Scientist: The target is an HTH-type transcriptional regulator from Bacillales.

Target sequence: MDEKRKEKEAELQEGDRSIEDSIADTMDIYGYTRSVGRIYALLYLHGEPMTLDDLRDELGMSKGSMSLGVRRLMDDKLIHRVFRKGERKDLYKAEEDYFKFFTSVFLRRWQREVSVNMEGIRQAQPQYEALIDDPDTPEDVREDAKRKLEKITGSLPYYDFLERIVAKTESGELFRMIFDEEKE

Starting antibody Fv, heavy (HC) and light (LC) chains each numbered sequentially: VH: EVQLVESGGDLVKPGGSLKLSCAASGFSMSTYWMSWVRQTPDKRLEWVATISFLGSVIYYPDTVKGRFTISRDNAKNTLYLQMSSLKSEDTAMYYCTRLNNSAENYGLYMDYWGQGTSVTVSS VL: NIMMTQSPSSLAVSAGEKVTMNCKSSQSLLDYYYVPAYLAWYQQKPGQSPKLLIYWASTRYSGVPDRFTGSGSGTDFTLTISSVQTEDLAVYYCHQSLNNGSWTFGGGTKLEIK

Folding the sequences together gives this model.
């Protein structure tokens, strides 16, 4: 009886390890450390809310590393705090809605990319324009400024494309375009 | 140094049309979202329209949707508001605004406002 | 639509007094990272257009005096003027930008100096 149970539990853990590794690898692709990815993977696969102590015991992480990892995941809305009556310790649960996951991971990254690059263009554009317009600018420096101004202004359609995806995702239109097909 | 100067406000009859312009100077519009906000005679502020830096994303409140069209010409550094089917409720001072945010926070705010142009819709 | 309610609608104080005015939204204005990124305060002096005072609930715009403090989070926001000056006579508006299709302003708080 105990021998058969142990065998089936080992088979289950082997499957769990395979999924946890896949999720951790996916989280690494998205720019999380593997330890942070393992926190998410454990909460996702476990399915029940867990305390920080529960997570530390399962993952063998330091208290400091666990707190930072949980905060990172909370900030990105990949896990959330749950309240259980009579429980004083905070409980955490993974976000299981894949479309909320998509929004949390990709939408915010695209918004950050647009904002960072718009700030860079805003700073560089008047500097290049001043060099182009100044009669004292050496001709090779002026031509280089023209080329670079053309490159940065030529990148605006790409950032506009990202803004369009963000808007369609926020309105729900993107998901309707994908899932509400009329097919013959 | 940053300036927004609205023009085109007038007295028009109900059902009429009007096109407002906003000339921007001291910055390039091509990297900023822009907006129109109006102030009604009772001093209430109402958002009217928002447009992304190349004009591909546009938002309107229901009160003006289908009647107003925001547009921009980045080569002229100019923002426009085409208004049609005007109602007495559209009577207001119309302000052009520049929108800003950052990589850390995506909440848009209006960092510069023009002086406004007055629109009166009256028979 | 997110309703923005400001209180009081008007108040009068003496120069040097502390002033507190409130803005309440019908929905949370926290961003994805739990930052109150979607609330701003605008000041409109008599005969002038509005000017940005505070953005992201508590960040002073460039050139805004330290006596202006924005605070609050979620649905409840406060603008405080620690020692009112005569040039602070204005109407103060809060504004939410949570959803780009549905921006709303509060009704304003008129500050008068006795």
């Amino acid at each position: 009886m105990d021998e058969k149970r142990k065998e089936k539990e080992a088979e289950l853990q082997e499957g769990d390890r395979s999924i946890e590794d896949s999720i951790a690898d996916t989280m690494d692709i998205y720019g999380y450390t593997r330890s942070v990815g393992r926190i998410y993977a454990l909460l996702y696969l476990h399915g029940e809310p867990m305390t920080l102590d529960d997570l530390r015991d399962e993952l063998g992480m330091s208290k400091g590393s666990m707190s930072l990892g949980v905060r990172r995941l909370m900030d990105d809305k990949l896990i959330h705090r749950v309240f259980r009556k009579g429980e004083r310790k905070d409980l955490y649960k993974a976000e299981e809605d894949y479309f909320k996951f998509f929004t949390s991971v990709f939408l915010r990254r695209w918004q950050r990319e647009v904002s960072v690059n718009m700030e860079g263009i805003r700073q560089a554009q008047p500097q290049y324009e001043a060099l182009i317009d100044d009669p004292d600018t050496p001709e090779d420096v002026r031509e280089d400024a023209k080329r670079k101004l053309e490159k940065i202004t030529g990148s605006l359609p790409y950032y506009d494309f990202l803004e369009r995806i963000v808007a369609k995702t926020e309105s729900g239109e993107l998901f309707r375009m994908i899932f509400d097909e009329e097919k013959e | 140094e940053v300036q927004l100067v609205e023009s085109g406000g007038d007295l028009v009859k109900p059902g009429g049309s009007l096109k407002l312009s906003c000339a921007a100077s001291g910055f390039s519009m091509s990297t900023y979202w822009m907006s129109w906000v109006r102030q009604t005679p009772d001093k209430r502020l109402e958002w009217v329209a928002t447009i992304s830096f190349l004009g591909s994303v546009i938002y309107y409140p229901d009160t003006v949707k289908g009647r107003f069209t925001i547009s921009r010409d980045n080569a002229k550094n100019t923002l426009y508001l085409q208004m049609s089917s005007l109602k007495s409720e559209d009577t207001a001072m119309y302000y052009c605004t520049r929108l800003n945010n950052s990589a850390e926070n995506y909440g848009l705010y209006m960092d510069y406002w023009g002086q406004g142009t007055s629109v009166t819709v009256s028979s | 639509n997110i309703m923005m309610t400001q209180s009081p609608s008007s108040l009068a104080v003496s120069a040097g007094e502390k002033v507190t005015m409130n803005c309440k939204s019908s929905q949370s204005l926290l961003d994805y990272y739990y930052v109150p990124a979607y609330l701003a305060w605008y000041q409109q002096k008599p005969g002038q257009s509005p000017k940005l005072l505070i953005y992201w609930a508590s960040t002073r715009y460039s050139g805004v005096p330290d006596r202006f403090t924005g605070s609050g989070s979620g649905t409840d926001f406060t603008l405080t003027i620690s020692s009112v000056q005569t040039e602070d006579l204005a109407v103060y508006y809060c504004h939410q930008s949570l959803n780009n299709g549905s921006w709303t302003f509060g009704g304003g708080t008129k500050l008068e100096i006795k």

All structures and outcomes here are computed, not measured.

What does changing HC serine 102 to threonine do?

Colleague: Computed binding holds steady, so the parent sequence stays. Either side chain in this CDR-H3 position only grazes target Ser115 and Glu119.

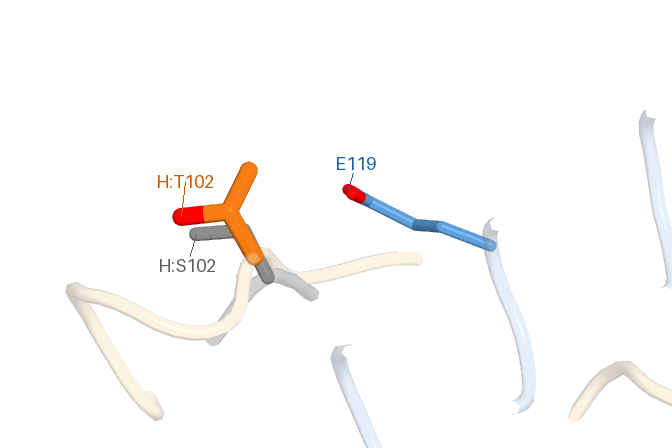
HC serine 102 to threonine near target Glu119, with the old side chain gray, the new orange and target residues blue. Each close-up shows one of several predicted models, with close polar atoms joined by dashes; the text follows the consensus of the predictions, so the two can differ.

Scientist: And HC threonine 31 to valine, in CDR-H1?

Colleague: Predicted binding is stronger, and this becomes the parent sequence. Valine keeps the contact with target Met118 and the backbone hydrogen bond to Arg122, trading Ile121 for packing against Arg122 and Leu156. A nonpolar side chain probably suits this largely greasy patch. Elsewhere, HC Trp33, Asn101 and Ser102 gain hydrogen bonds to target Glu163, Arg122 and Ser115, respectively.

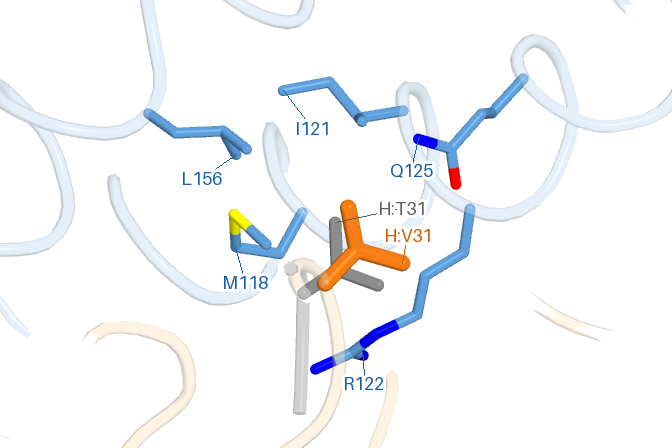
HC threonine 31 to valine among target Met118, Ile121, Arg122 and Leu156.

Scientist: What about HC serine 102 to methionine with LC tyrosine 32 to valine?

Colleague: Computed binding goes down, and both are dropped. HC Met102 loses serine's backbone hydrogen bond to target Ser115, while the shorter LC Val32 lacks tyrosine's packing against target Arg108. Either could contribute.

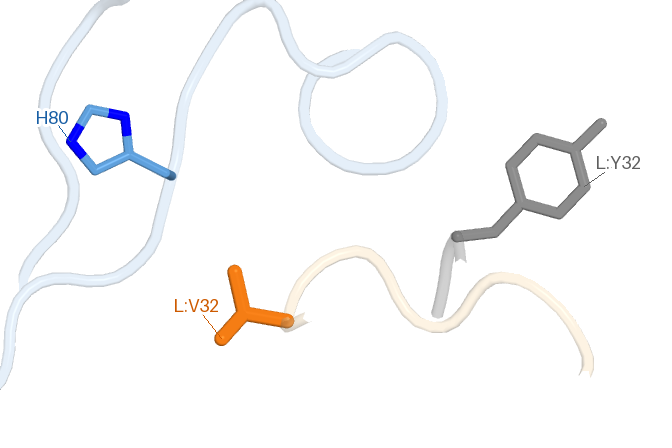
LC tyrosine 32 to valine near target His80, with the old binder overlaid on the new pose.

Scientist: Suppose HC serine 56 goes to tyrosine, tyrosine 59 to arginine and serine 102 to tyrosine?

Colleague: The modelled interface deteriorates sharply, so none is kept. In the parent sequence, HC Ser56 hydrogen-bonds to target Asp160 and rests against Arg164. The variant has no reliable placement, so its contacts cannot explain the decline.

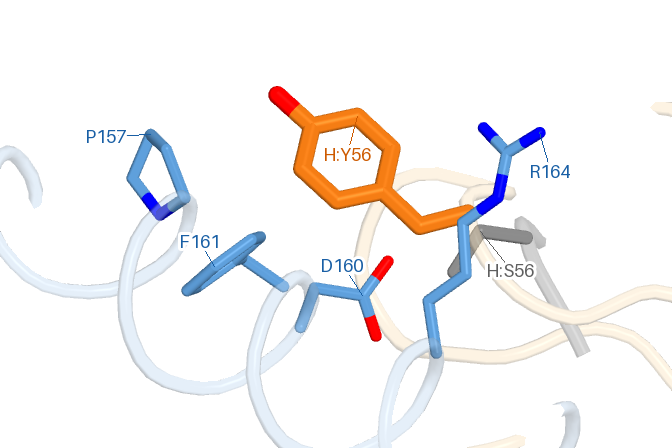
HC serine 56 to tyrosine near target Asp160 and Arg164.

Scientist: How about HC serine 52 to asparagine with LC valine 35 to glycine?

Colleague: The modelled interface improves, and both carry forward. In CDR-H2, serine only brushed target Asp160, whereas asparagine's longer amide donates hydrogen bonds to Asp160 and Glu163. LC position 35 makes no lasting contact either way, though neighbouring Tyr34 gains a hydrogen bond to target Gln111. The amide is a plausible cause, but isn't tested alone.

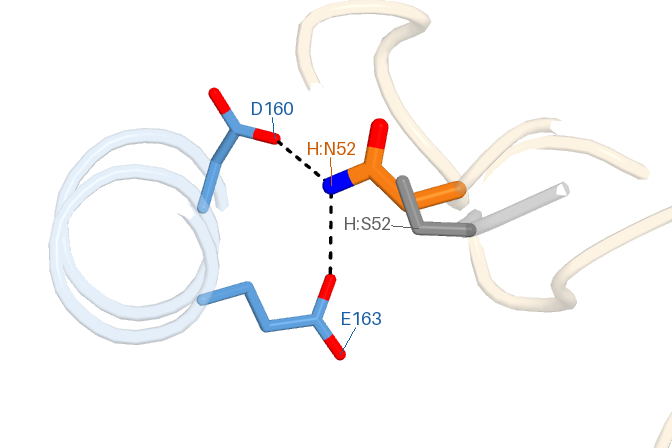
HC serine 52 to asparagine beside target Asp160 and Glu163.

Scientist: What follows from HC serine 56 to methionine and serine 102 to alanine?

Colleague: Predicted binding is much weaker, and the parent sequence stands. Methionine lies against target Asp160 and Arg164 but cannot replace serine's hydrogen bond to the carboxylate. HC Ala102 also loses the backbone bond to target Ser115, so the blame is uncertain.

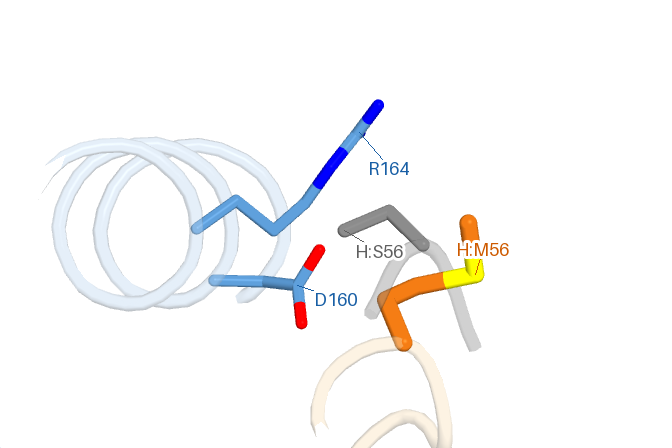
HC serine 56 to methionine beside target Asp160 and Arg164.

Scientist: And HC leucine 54 to asparagine with serine 102 to asparagine?

Colleague: Computed binding drops steeply, and neither is retained. HC Asn54 gains a hydrogen bond to target Asp160 but gives up leucine's nonpolar packing against Leu156 and Pro157, possibly a poor trade. Meanwhile, HC Asn102 leans on target Glu119 and loses the Ser115 bond.

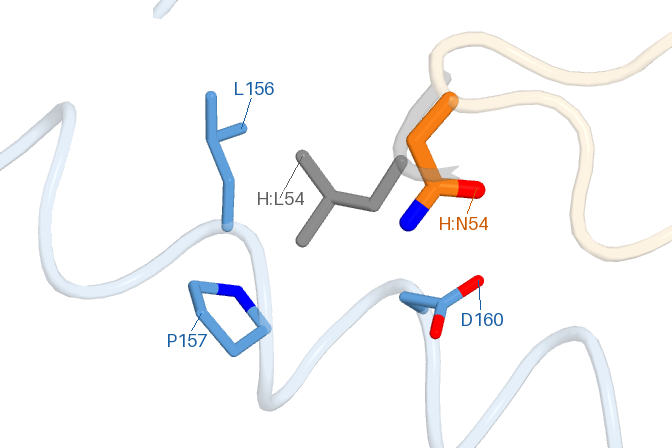
HC leucine 54 to asparagine near target Leu156, Pro157 and Asp160.

Scientist: What happens with HC alanine 103 to glycine?

Colleague: Predicted binding is about level, so alanine stays. Glycine keeps the backbone hydrogen bond to target Glu119 but loses the one to Arg112, along with the methyl's packing against Val116. Those contacts seem dispensable here.

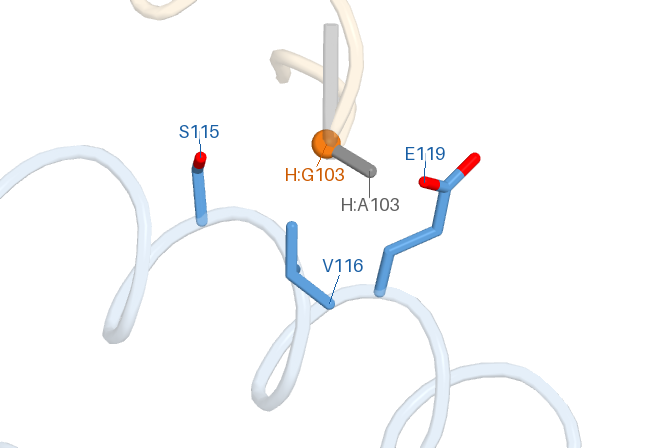
HC alanine 103 to glycine near target Ser115, Val116 and Glu119.

Scientist: Take HC serine 102 to threonine, LC tyrosine 32 to glycine and LC threonine 59 to asparagine.

Colleague: Computed binding goes up, and all three join the parent sequence. HC Thr102 loses the backbone bond to target Ser115, but HC Ala103 gains one. LC Gly32 gives up tyrosine's packing against target Lys77, while LC Tyr34 shifts from Arg108 and Gln111 to Asp75. LC position 59 has no consistent contact. Glycine may let CDR-L1 resettle, though no change can be credited individually.

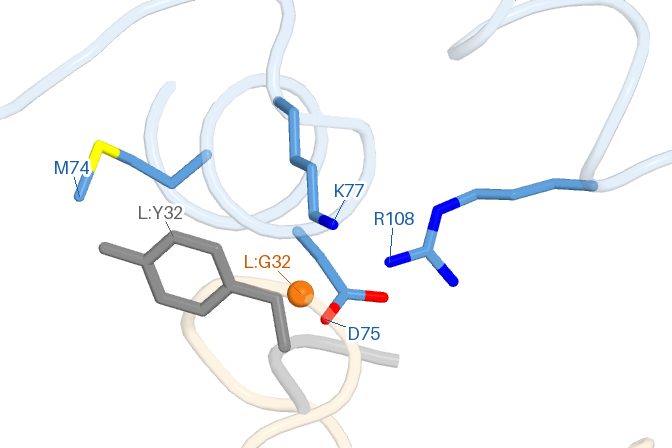
LC tyrosine 32 to glycine near target Asp75, Lys77 and Arg108.

Scientist: What about HC asparagine 105 to serine?

Colleague: The modelled interface is essentially unchanged, and asparagine stays. Both small polar residues merely skim target Ser115, so little seems at stake.

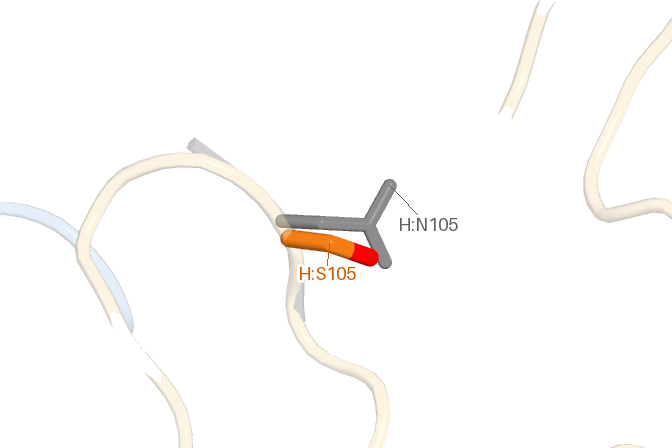
HC asparagine 105 to serine, with no target residue close enough to draw.

Scientist: And HC serine 56 to phenylalanine, tyrosine 59 to glutamate and asparagine 101 to glycine?

Colleague: Predicted binding is far weaker, and all are discarded. The changes remove side chains that hydrogen-bond to target Asp160, from HC Ser56, and Arg122, from HC Asn101. That may matter, but the variant's position is too uncertain to read new contacts.

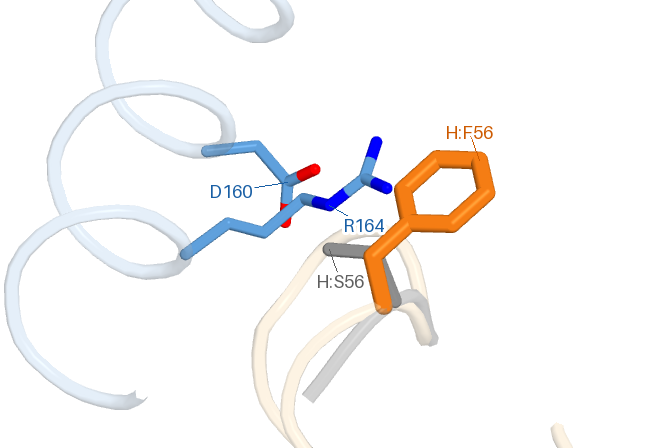
HC serine 56 to phenylalanine near target Asp160 and Arg164.

Scientist: How does HC serine 56 to histidine fare?

Colleague: Computed binding hardly moves, so serine remains. Histidine preserves the hydrogen bond to target Asp160 and packs against Asp160 and Arg164. A ring evidently fits, perhaps provided it can make that bond.

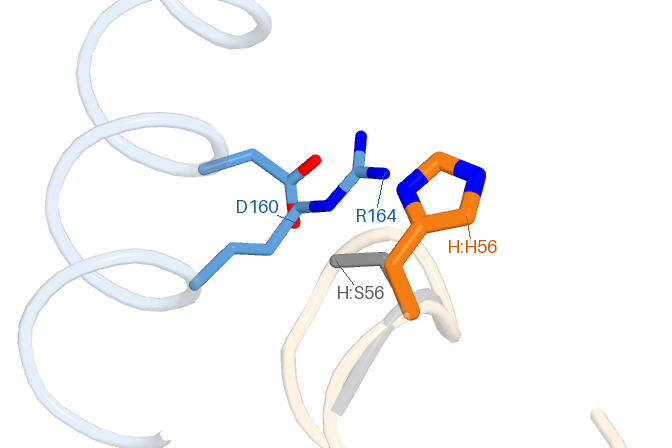
HC serine 56 to histidine beside target Asp160 and Arg164.

Scientist: Consider HC asparagine 100 to serine, HC threonine 102 to serine and LC glycine 32 to tyrosine.

Colleague: The modelled interface deteriorates, and the parent sequence is kept. The reversions restore HC Ser102's backbone bond to target Ser115 and LC Tyr32's contact with target Lys77. However, the shorter HC Ser100 loses asparagine's hydrogen bond to target Arg122, and LC Tyr34 leaves target Asp75. Either loss might outweigh the gains.

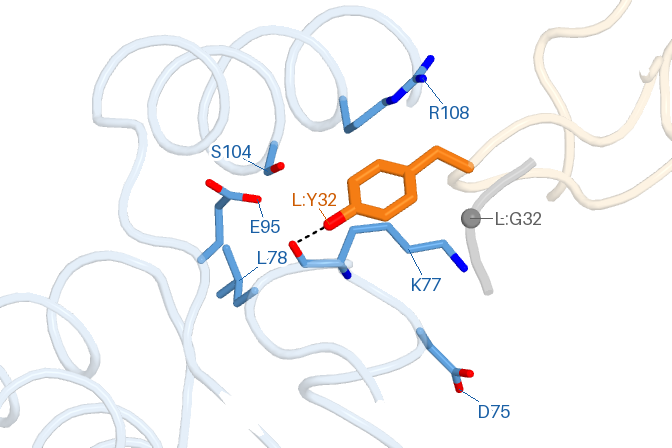
LC glycine 32 to tyrosine near target Asp75, Lys77 and Arg108.

Scientist: What of HC tyrosine 32 to arginine with asparagine 100 to threonine?

Colleague: Computed binding goes down a long way, and neither carries forward. Tyrosine lay against target Arg122; arginine does too, but brings a positive charge that probably repels it. HC Thr100 and Val31 also lose hydrogen bonds to that same residue.

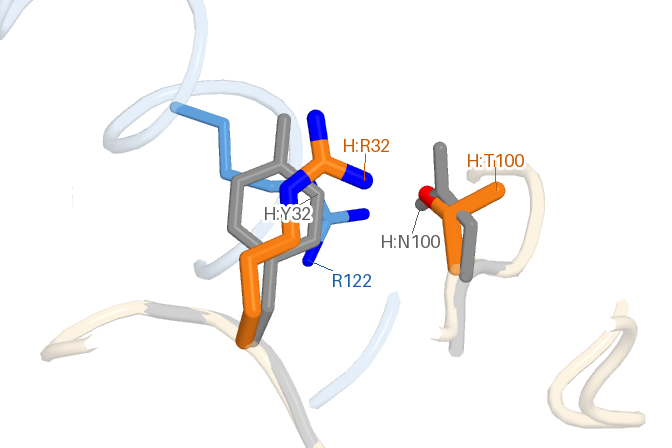
HC tyrosine 32 to arginine and asparagine 100 to threonine around target Arg122.

Scientist: And HC phenylalanine 53 to leucine, threonine 102 to aspartate and alanine 103 to tyrosine?

Colleague: Predicted binding weakens greatly, so these are set aside. Phenylalanine spans target Met118, Leu156, Tyr159, Asp160 and Glu163, while the smaller leucine keeps only Met118 and Glu163. HC Asp102 scarcely reaches the target, and HC Tyr103 packs against Ser115 and Val116 but loses alanine's backbone bonds. Both loops may be paying a price.

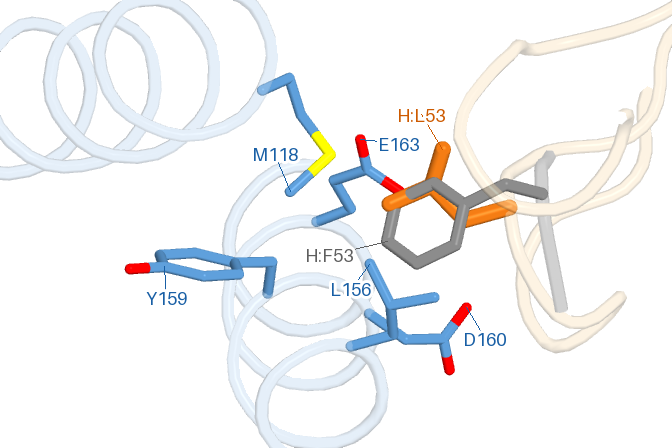
HC phenylalanine 53 to leucine among target Met118, Leu156, Tyr159, Asp160 and Glu163.

Scientist: What does HC leucine 54 to tyrosine do?

Colleague: Computed binding stays much the same, and leucine remains. Tyrosine exchanges target Leu156 for Pro157 and still touches Asp160, suggesting either large, mostly nonpolar side chain serves.

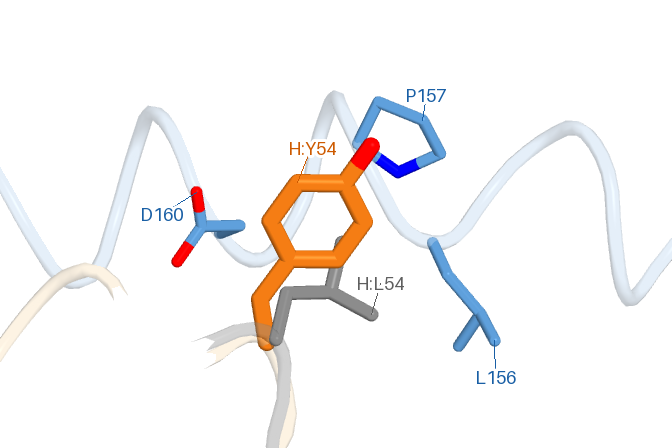
HC leucine 54 to tyrosine near target Leu156, Pro157 and Asp160.

Scientist: Which design is best overall?

Colleague: The one with HC Val31, Asn52 and Thr102, plus LC Gly32, Gly35 and Asn59. Its predicted binding is far stronger than the starting design's, with moderate confidence in the modelled interface.

Its sequence: VH: EVQLVESGGDLVKPGGSLKLSCAASGFSMSVYWMSWVRQTPDKRLEWVATINFLGSVIYYPDTVKGRFTISRDNAKNTLYLQMSSLKSEDTAMYYCTRLNNTAENYGLYMDYWGQGTSVTVSS VL: NIMMTQSPSSLAVSAGEKVTMNCKSSQSLLDGYYGPAYLAWYQQKPGQSPKLLIYWASNRYSGVPDRFTGSGSGTDFTLTISSVQTEDLAVYYCHQSLNNGSWTFGGGTKLEIK

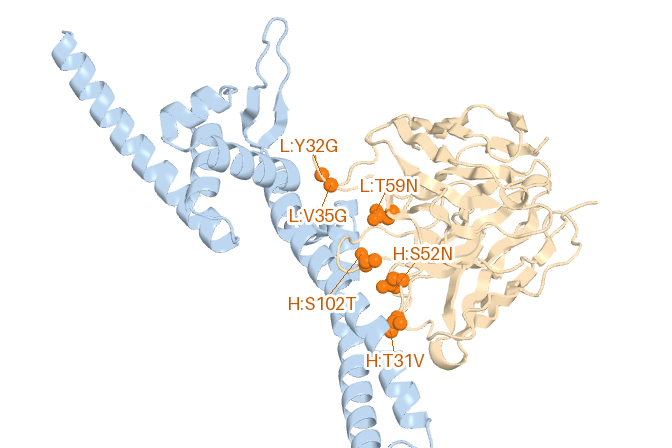
The whole final complex, target pale blue and binder pale orange, with changed side chains as orange spheres.

Scientist: So what does this target want?

Colleague: The predictions favor nonpolar side chains against the helical patch around target Met118 and Leu156: HC Val31, Phe53, and leucine or tyrosine at 54. Target Asp160 and Glu163 suit hydrogen-bond donors: HC Trp33, Asn52, and serine or histidine at 56. Target Arg122 suits neutral partners, HC Tyr32, Asn100 and Asn101. A small residue at HC 103 accompanies backbone bonding to target Glu119. LC Asp31 forms a salt bridge with target Arg108, and a glycine-containing CDR-L1 meets Asp75.

The predictions argue against positive charge beside target Arg122, shortening the asparagines there, shrinking HC Phe53, a small polar residue at HC 54, or losing the hydrogen bond from HC 56. These warnings come from combined changes, so each remains an inference.